Fitting a helical minibinder to a YfiR family protein

A protein surface that mixes oily side chains with exposed polar groups sets a binder two tasks at once: to cover the nonpolar parts closely, and to avoid burying the polar parts without a partner. The site considered here, on a YfiR family protein from Nitrosomonas, posed that problem for a helical minibinder of 65 residues. All the structures and binding effects described came from computational prediction, and none from an experiment.

Target sequence: MKVAFLYNFAAYTEWPDRHGQDLNLCIYGDNPFGEHLQHLQQKKINGHEIIIRHTKNINDLSNCQMIFITQSVIGNLDDIIMLSHERPILTVADTPGTASQGIMLNMAVKEGKITFEANIITAKNSGLRLSSQLLRFASKVYQ

Starting binder sequence: SDREEAERLLAELREMARTAKATGDVSKPDALATFPALGLVSSGLTDEQVDLVIEAVIDIIEHAR

Computed backbone of the complex, before any changes:
């Protein structure tokens, strides 16, 4: 189910003019999604093809439009925040506390339900716009 | 039950996907309204049903107006 949330997050985010560019969705660390993630490969969001990339090397992340920071690498959170600082890279995690630390979208499970928190301060500072329609469903918005 | 609710929501998503693909008569706000339902069904679905949900969501969003 988190894969469907990743698709929706990308679909309701506006990047600065990315004329003709693919949406590189980078999974940083161990892949927690298994084969469900393959549904996104080469699908389109707003005319941009989704390219799934997997890496455990932080140096591969500089060209991503979207990064999912897995729990396996959460010890590197400060490095990801620094790498993505004021750059149009959508940062997403599913580790408690990351949204308050500057990750733009964090998925959480509460009472068997998936919810998410949003940090619009970080998103705005990076030139990204999270749709107000998306933010309506956030359990918490840092602003 | 969680399974019965999950199967009902999957059927609704697949019907919305069919409408979106056939006519485009699904608005972006209506497509986004699937978000809370996706959270509710996470524990009630098989792996195959999860794949069907993902494909339905992609179809809805890709064809929403």
């Amino acid at each position: 189910m988190k894969v469907a949330f990743l698709y929706n997050f990308a679909a309701y985010t506006e990047w600065p003019d990315r004329h003709g560019q693919d949406l590189n969705l980078c999974i940083y660390g161990d892949n927690p999604f298994g084969e469900h993630l393959q549904h996104l490969q080469q699908k389109k969001i707003n005319g941009h093809e989704i390219i799934i990339r997997h890496t455990k090397n932080i140096n591969d992340l500089s060209n991503c439009q979207m990064i999912f920071i897995t729990q396996s690498v959460i010890g590197n959170l400060d490095d990801i925040i620094m790498l993505s600082h004021e750059r149009p890279i959508l940062t997403v995690a599913d580790t408690p506390g990351t949204a308050s630390q500057g990750i733009m979208l964090n998925m959480a499970v509460k009472e068997g339900k998936i919810t998410f928190e949003a940090n619009i301060i970080t998103a705005k500072n990076s030139g990204l716009r999270l749709s107000s329609q998306l933010l309506r469903f956030a359990s918490k918005v840092y602003q | 039950s969680d399974r019965e609710e999950a199967e009902r929501l999957l059927a609704e998503l697949r019907e919305m996907a069919r409408t979106a693909k056939a006519t485009g008569d699904v608005s972006k706000p209506d497509a986004l309204a699937t978000f809370p339902a996706l959270g509710l069904v996470s524990s009630g679905l098989t792996d195959e049903q999860v794949d069907l949900v993902i494909e339905a969501v992609i179809d809805i969003i890709e064809h929403a107006r």

The starting binder met the target with its second and third helices. Helix 2 laid Leu32, Phe35 and Pro36 against a largely aromatic patch that included the target's Phe5, Tyr12, Phe116 and Phe137, while binder Gly39 formed a backbone hydrogen bond with target Ile114. Helix 3 ran Ile54, Ile58 and Ile61 across a neighboring surface around the target's Tyr7, His36 and His39. Each mutant was made from the best design up to that point, called the parent, and compared with it.

The mutant Asp51Ala/Ile54Asn/Ile61Val was predicted to weaken binding. In the parent, Asp51 hydrogen-bonded to the target's His36 and His39, Ile54 rested on those histidines and target Val3, and Ile61 touched target Tyr7 and Tyr12. The mutant could not be placed reliably, so its contacts were unknown. Removing polar and nonpolar support from helix 3 together probably explained the result, though no single change could be blamed.

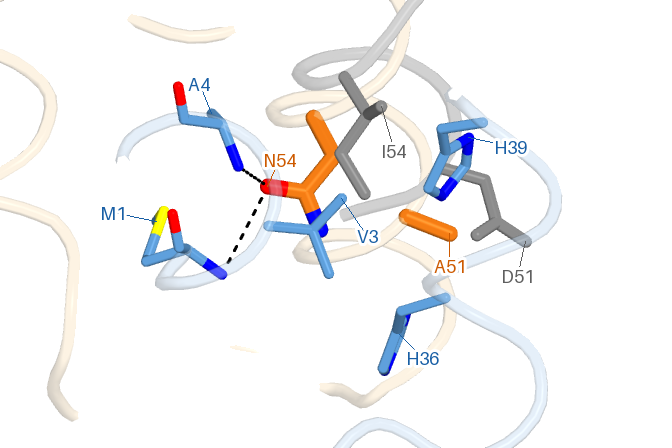
Ile54Asn and Asp51Ala near target Val3, His36 and His39, with old side chains in gray, new ones in orange and target residues in blue. Here and below, any dashes link polar atoms that lie close in one sampled model; the text goes by what most predictions agree on, which may be fewer bonds.

Phe35Leu, on helix 2, was strongly favored by the calculation and became the parent. The phenylalanine had contacted the target's Phe5, Asn8, Phe9, Phe116 and Leu134, whereas leucine kept only Phe5 and Asn8. Binder Leu38 also left target Phe5. These losses did not explain the gain, although the rigid ring may have fitted awkwardly where it lay.

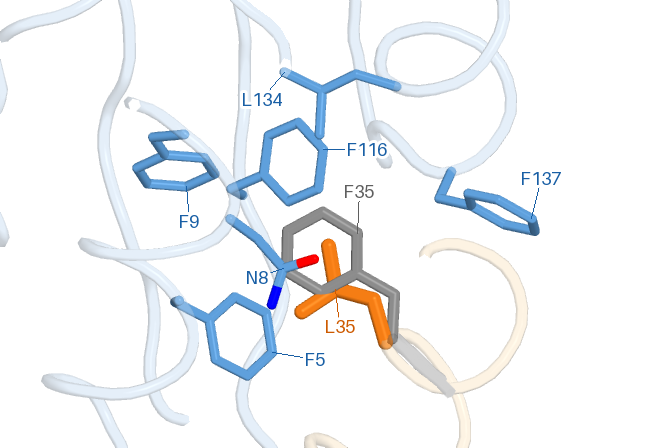
Phe35Leu among the target's Phe5, Asn8, Phe9, Phe116, Leu134 and Phe137.

Ile58Leu, on helix 3, was expected to reduce affinity sharply. Both isomers touched the target's Tyr7, His39, Leu40 and Lys43, and binder Asp59 and Glu62 even gained salt bridges to that lysine. On helix 2, however, Leu32 and Gly39 lost their backbone hydrogen bonds to target Tyr12 and Ile114, respectively. Moving a methyl branch may have shifted the whole binder, at a cost that the new salt bridges could not repay.

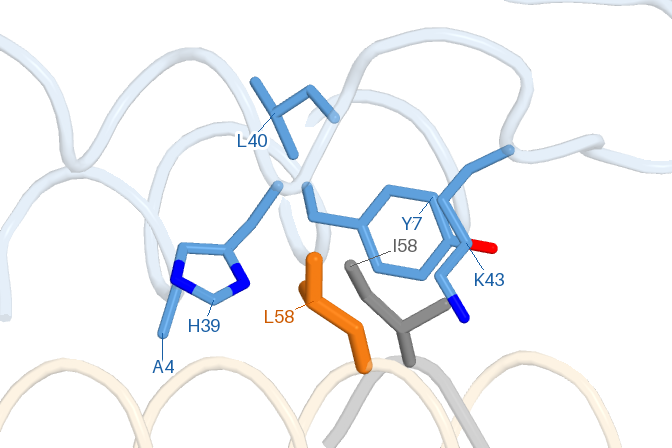
Ile58Leu beside the target's Tyr7, His39, Leu40 and Lys43.

With Val50Glu, the modelled interaction got much stronger, and the change was carried forward. Valine on helix 3 had lain against the target's Met1 and His36. Glutamate preserved both contacts and added a hydrogen bond to the Met1 backbone. Its methylene groups apparently replaced the valine's packing while its carboxylate reached a polar group that valine could not satisfy.

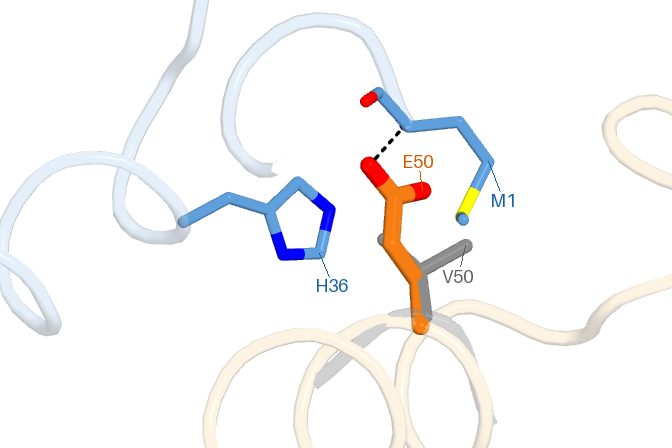
Val50Glu next to the target's Met1 and His36.

Lys28Tyr/Leu35Ile/Glu55Lys was heavily disfavored by the calculation. Binder position 28 lost its backbone hydrogen bond to target Tyr12, and the new tyrosine only grazed that residue. Ile35 kept target Asn8 but exchanged Phe5 for Tyr12 and Phe137. Reversing the charge at binder position 55 removed a hydrogen bond to target His39 and a salt bridge to target Lys43. Any of these could have contributed.

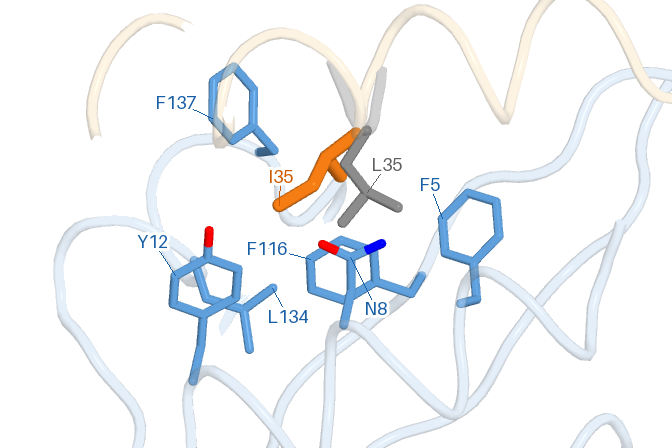
Leu35Ile with target residues including Phe5, Asn8, Tyr12 and Phe137.

Gly39Ala was predicted to weaken binding greatly in this parent. The added methyl group touched target Ile114, but the backbone hydrogen bond to that residue disappeared, and binder Ser43 stopped packing against target Gly112. Glycine lets main chains approach closely, and here even a methyl group seemed enough to hold them apart.

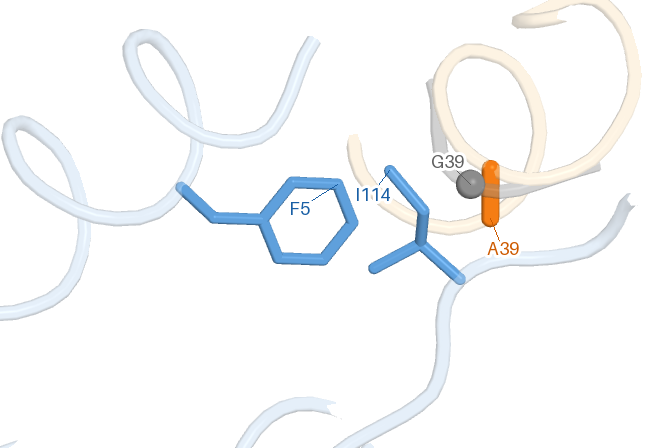
Gly39Ala near the target's Phe5 and Ile114.

Leu35Phe/Pro36Met/Leu40Arg was expected to enhance affinity, and all three changes passed into the parent. Proline had touched only target Phe137, while the longer, flexible Met36 also reached Phe5 and Phe116. The restored Phe35 lay against the target's Met1, Ala4, Phe5 and Asn8, away from its original partners Phe9, Phe116 and Leu134. Arg40 merely brushed the target, where leucine had rested on target Lys113. Methionine may have filled the aromatic patch while the ring found a better seat, and removing proline may have relaxed helix 2, but the contributions could not be separated.

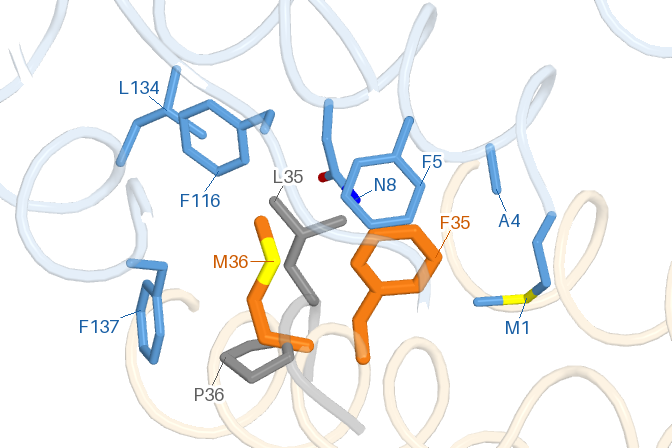
Leu35Phe and Pro36Met with the target's Met1, Ala4, Phe5, Asn8, Phe116 and Phe137.

Ile54Leu left predicted binding about the same, so isoleucine stayed. Leucine retained the target's Val3, Ala4 and His39 and traded target His36 for Leu40. This helix 3 position appeared to accept either shape of aliphatic side chain.

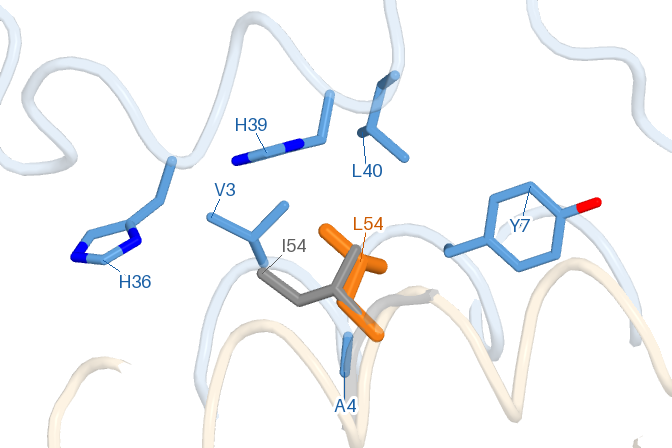
Ile54Leu among the target's Val3, Ala4, His36, His39 and Leu40.

Gly39Trp was expected to hurt binding badly. The indole reached the target's Met1, Lys2, Phe5 and Ile114, but the backbone hydrogen bond to Ile114 was lost, as were hydrogen bonds from binder Ser42 and Ser43 to target Gly112. The bulky ring probably wedged this end of helix 2 away from the target's main chain.

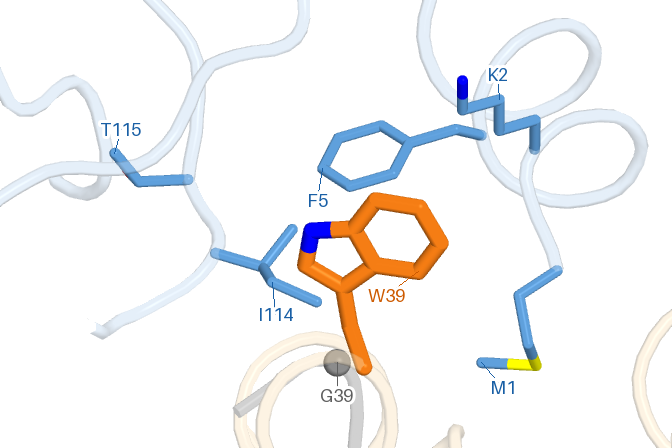
Gly39Trp beside the target's Met1, Lys2, Phe5 and Ile114.

Gly39Ala, now made in the parent carrying Phe35, Met36 and Arg40, had little effect on the modelled interaction and was not adopted. This time alanine touched target Phe5 and kept the backbone hydrogen bond to target Ile114. The same change thus behaved differently in different surroundings, suggesting that survival of the bond mattered more than glycine itself.

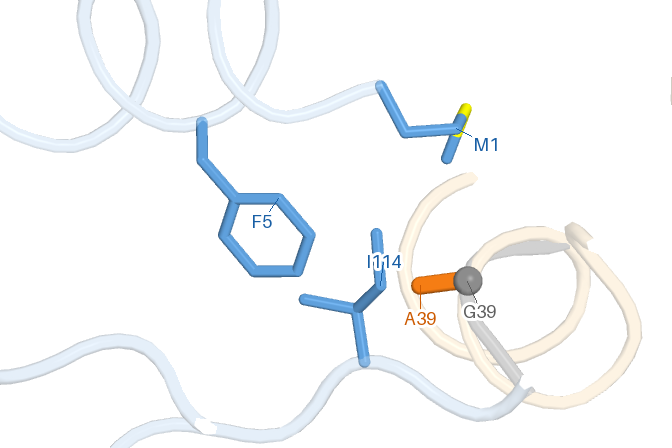
Gly39Ala with the target's Met1, Phe5 and Ile114.

Arg40Lys was neither favored nor disfavored by the calculation, and the parent stood. Like arginine, lysine only skimmed the target's Gly112 and Lys113. Exchanging one positive side chain for another at the rim presumably altered little.

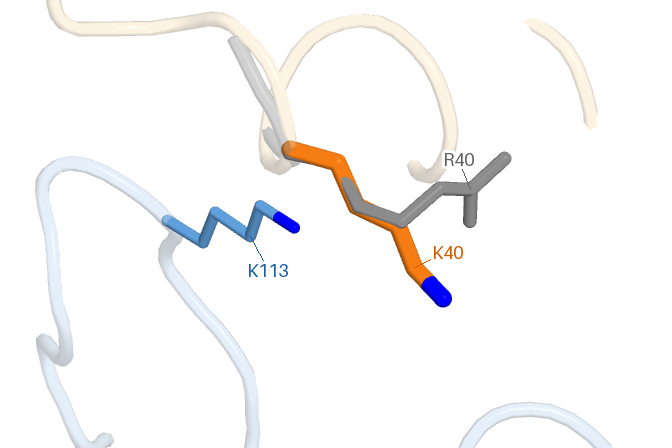
Arg40Lys near the target's Lys113.

Arg40Gln left the expected affinity essentially unchanged and was set aside. Glutamine turned a glancing contact into a hydrogen bond with the backbone of target Ile114, and binder Glu55 gained a salt bridge to target Lys43. Binder Ser43, however, lost its hold on target Gly112, so gains and losses may have cancelled.

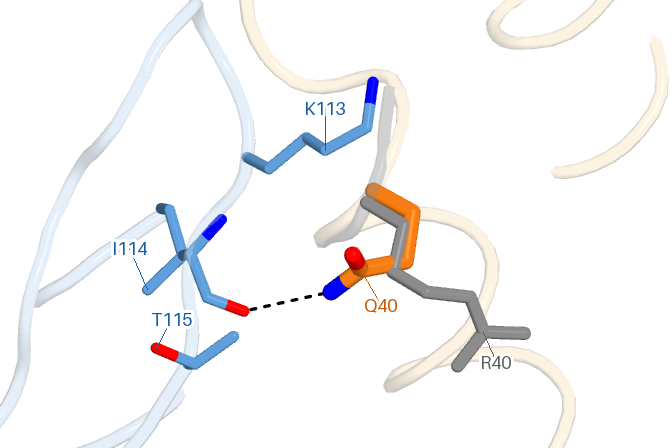
Arg40Gln alongside the target's Lys113, Ile114 and Thr115.

With Leu38Tyr/Gly39Tyr/Glu55Asn, the modelled interaction got weaker. Leu38 had touched target Met1, whereas Tyr38 found no consistent partner. Tyr39 lay against the target's Met1, Phe5 and Ile114 without the backbone hydrogen bond, and Asn55 replaced packing against target His39 with a hydrogen bond. The result resembled that of tryptophan at position 39, although the accompanying changes prevented a firm assignment.

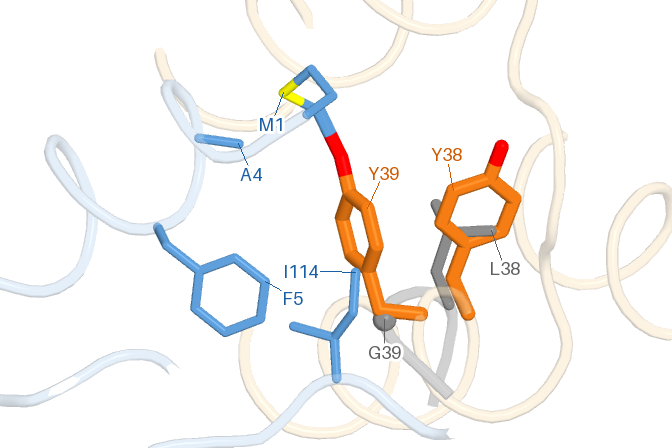
Gly39Tyr and Leu38Tyr near the target's Met1, Ala4, Phe5 and Ile114.

Asp47Tyr/Glu55Asp/Ile61Tyr was predicted to bind about as well as the parent, which was retained. Tyr47 stayed on target His36 and hydrogen-bonded to the backbone of target Glu35, while Asp55 bonded to target His39. Tyr61 gave up target Ala11 but formed hydrogen bonds to target Asn8 and Tyr12. Polar groups must shed water to pair with each other, which may be why these additions along helix 3 brought no net benefit.

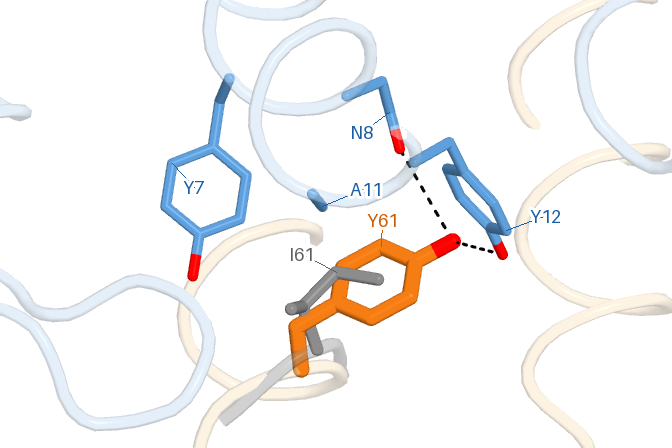
Ile61Tyr among the target's Tyr7, Asn8, Ala11 and Tyr12.

Ala33Gly/Ser42Met/Glu50Asp came out about neutral in the calculation and was not kept. Glycine nearly abandoned alanine's contact with target Phe137. Met42 still touched the target's Met1 and Ile114 but lacked serine's hydrogen bonds to target Gly112. Asp50 preserved the bond to the Met1 backbone, suggesting that a shorter acid could serve there too.

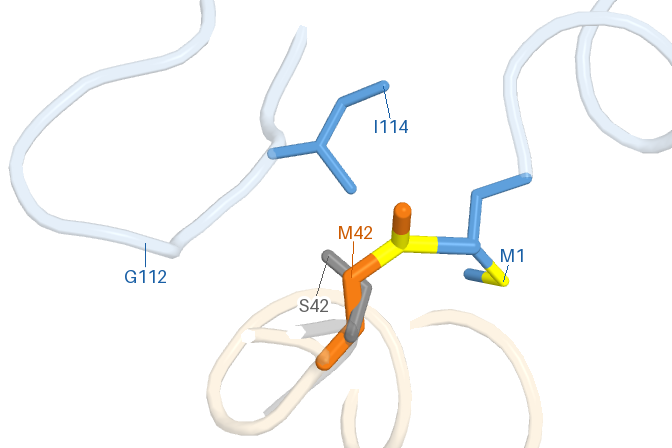
Ser42Met with the target's Met1, Gly112 and Ile114.

Pro29Ile was expected neither to help nor to hurt, and proline remained. Proline had sat at the fringe of the target's Tyr12, Gln133 and Arg136, and isoleucine made firmer contact with Gln133. A nonpolar group probably had little to gain against this polar edge.

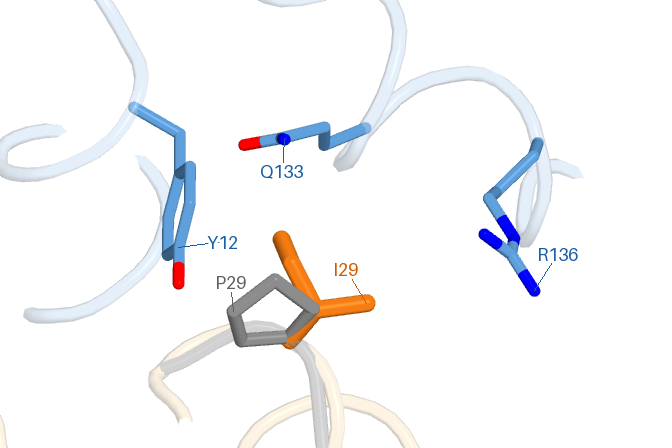
Pro29Ile near the target's Tyr12, Gln133 and Arg136.

Phe35Asp/Leu38Phe/Ile54Val was predicted to weaken binding severely. In the parent, Phe35 covered the target's Met1, Ala4, Phe5 and Asn8, Leu38 touched target Met1, and Ile54 spanned target Val3, Ala4, His36 and His39. No dependable arrangement emerged for the mutant. A charge in place of the ring on a mostly nonpolar surface was a plausible cause, but the other changes could also have disturbed the fit.

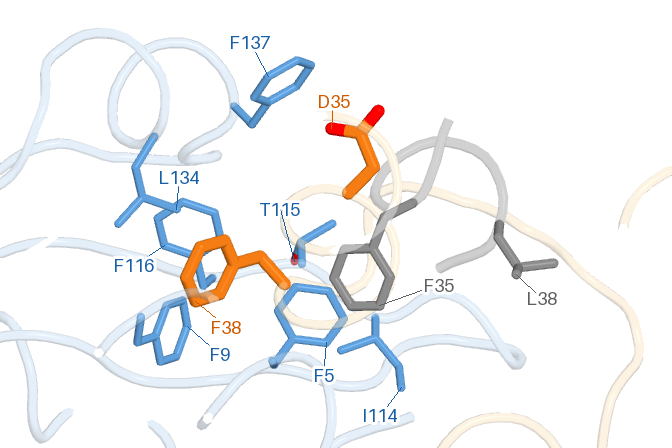
Leu38Phe and Phe35Asp, laid onto the parent's pose, near the target's Phe5, Phe9, Ile114, Phe116 and Phe137.

Ser42Met alone made no appreciable difference to predicted affinity, so serine was kept. Methionine added packing against the target's Val109 and Gly112 and maintained the bond between the two backbones at Gly112, but lost serine's other hydrogen bond to that residue. Nonpolar contact seemed to substitute about evenly for polar contact.

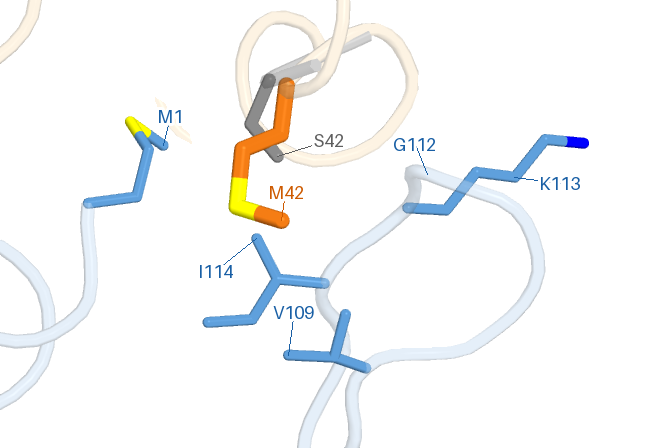
Ser42Met beside the target's Met1, Val109, Gly112 and Ile114.

With Ala33Val, the modelled interaction stayed about as strong, and the parent was unchanged. Valine touched target Phe137 just as alanine had, and its extra bulk found no new partner.

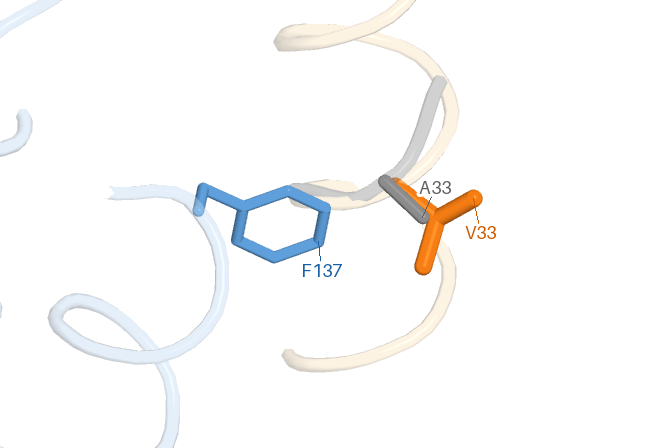
Ala33Val next to the target's Phe137.

The best design overall was therefore Pro36Met/Leu40Arg/Val50Glu relative to the start, with position 35 having passed through leucine and back to phenylalanine. It was predicted to bind far better than the starting design, and its interface was modelled with confidence.

Final binder sequence: SDREEAERLLAELREMARTAKATGDVSKPDALATFMALGRVSSGLTDEQEDLVIEAVIDIIEHAR

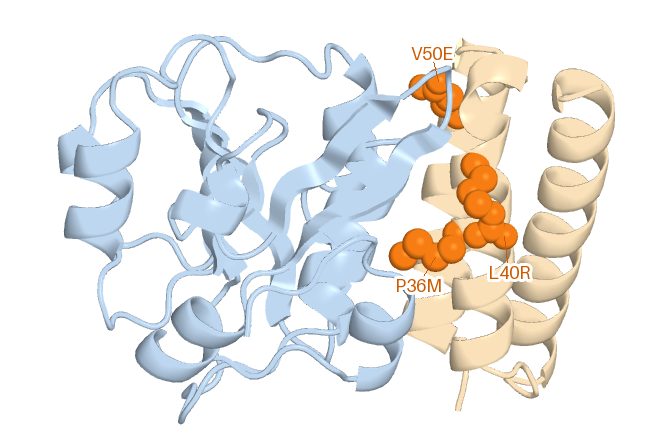
The whole final complex, with the target in pale blue, the binder in pale orange and the side chains that differ from the start as orange spheres.

Taken together, the predictions favored a helix 2 that covered the target's Phe5, Phe116 and Phe137 with well-fitted nonpolar side chains. Binder positions 35 and 36 were best considered as a pair: leucine was preferred beside proline, but phenylalanine beside methionine, in the company of Arg40, did better still. Position 39 called for a residue small enough to preserve the backbone hydrogen bond to target Ile114, with glycine the safest choice. Binder positions 29, 33, 40 and 42 tolerated the alternatives tried in the best design without gaining from them.

On helix 3, the predictions favored an acidic residue at position 50 that could reach the backbone of target Met1, isoleucine or leucine at 54, and isoleucine over leucine at 58. The best design also retained Asp51 against the target's histidines and Ile61 against its tyrosines. The calculation argued against aromatic bulk at binder position 39, and against combinations that put a charge at 35 or stripped helix 3 of its packing and hydrogen bonds. Above all, it favored keeping the binder's main chain close to target Ile114, since added side-chain contacts never made up for losing that hydrogen bond.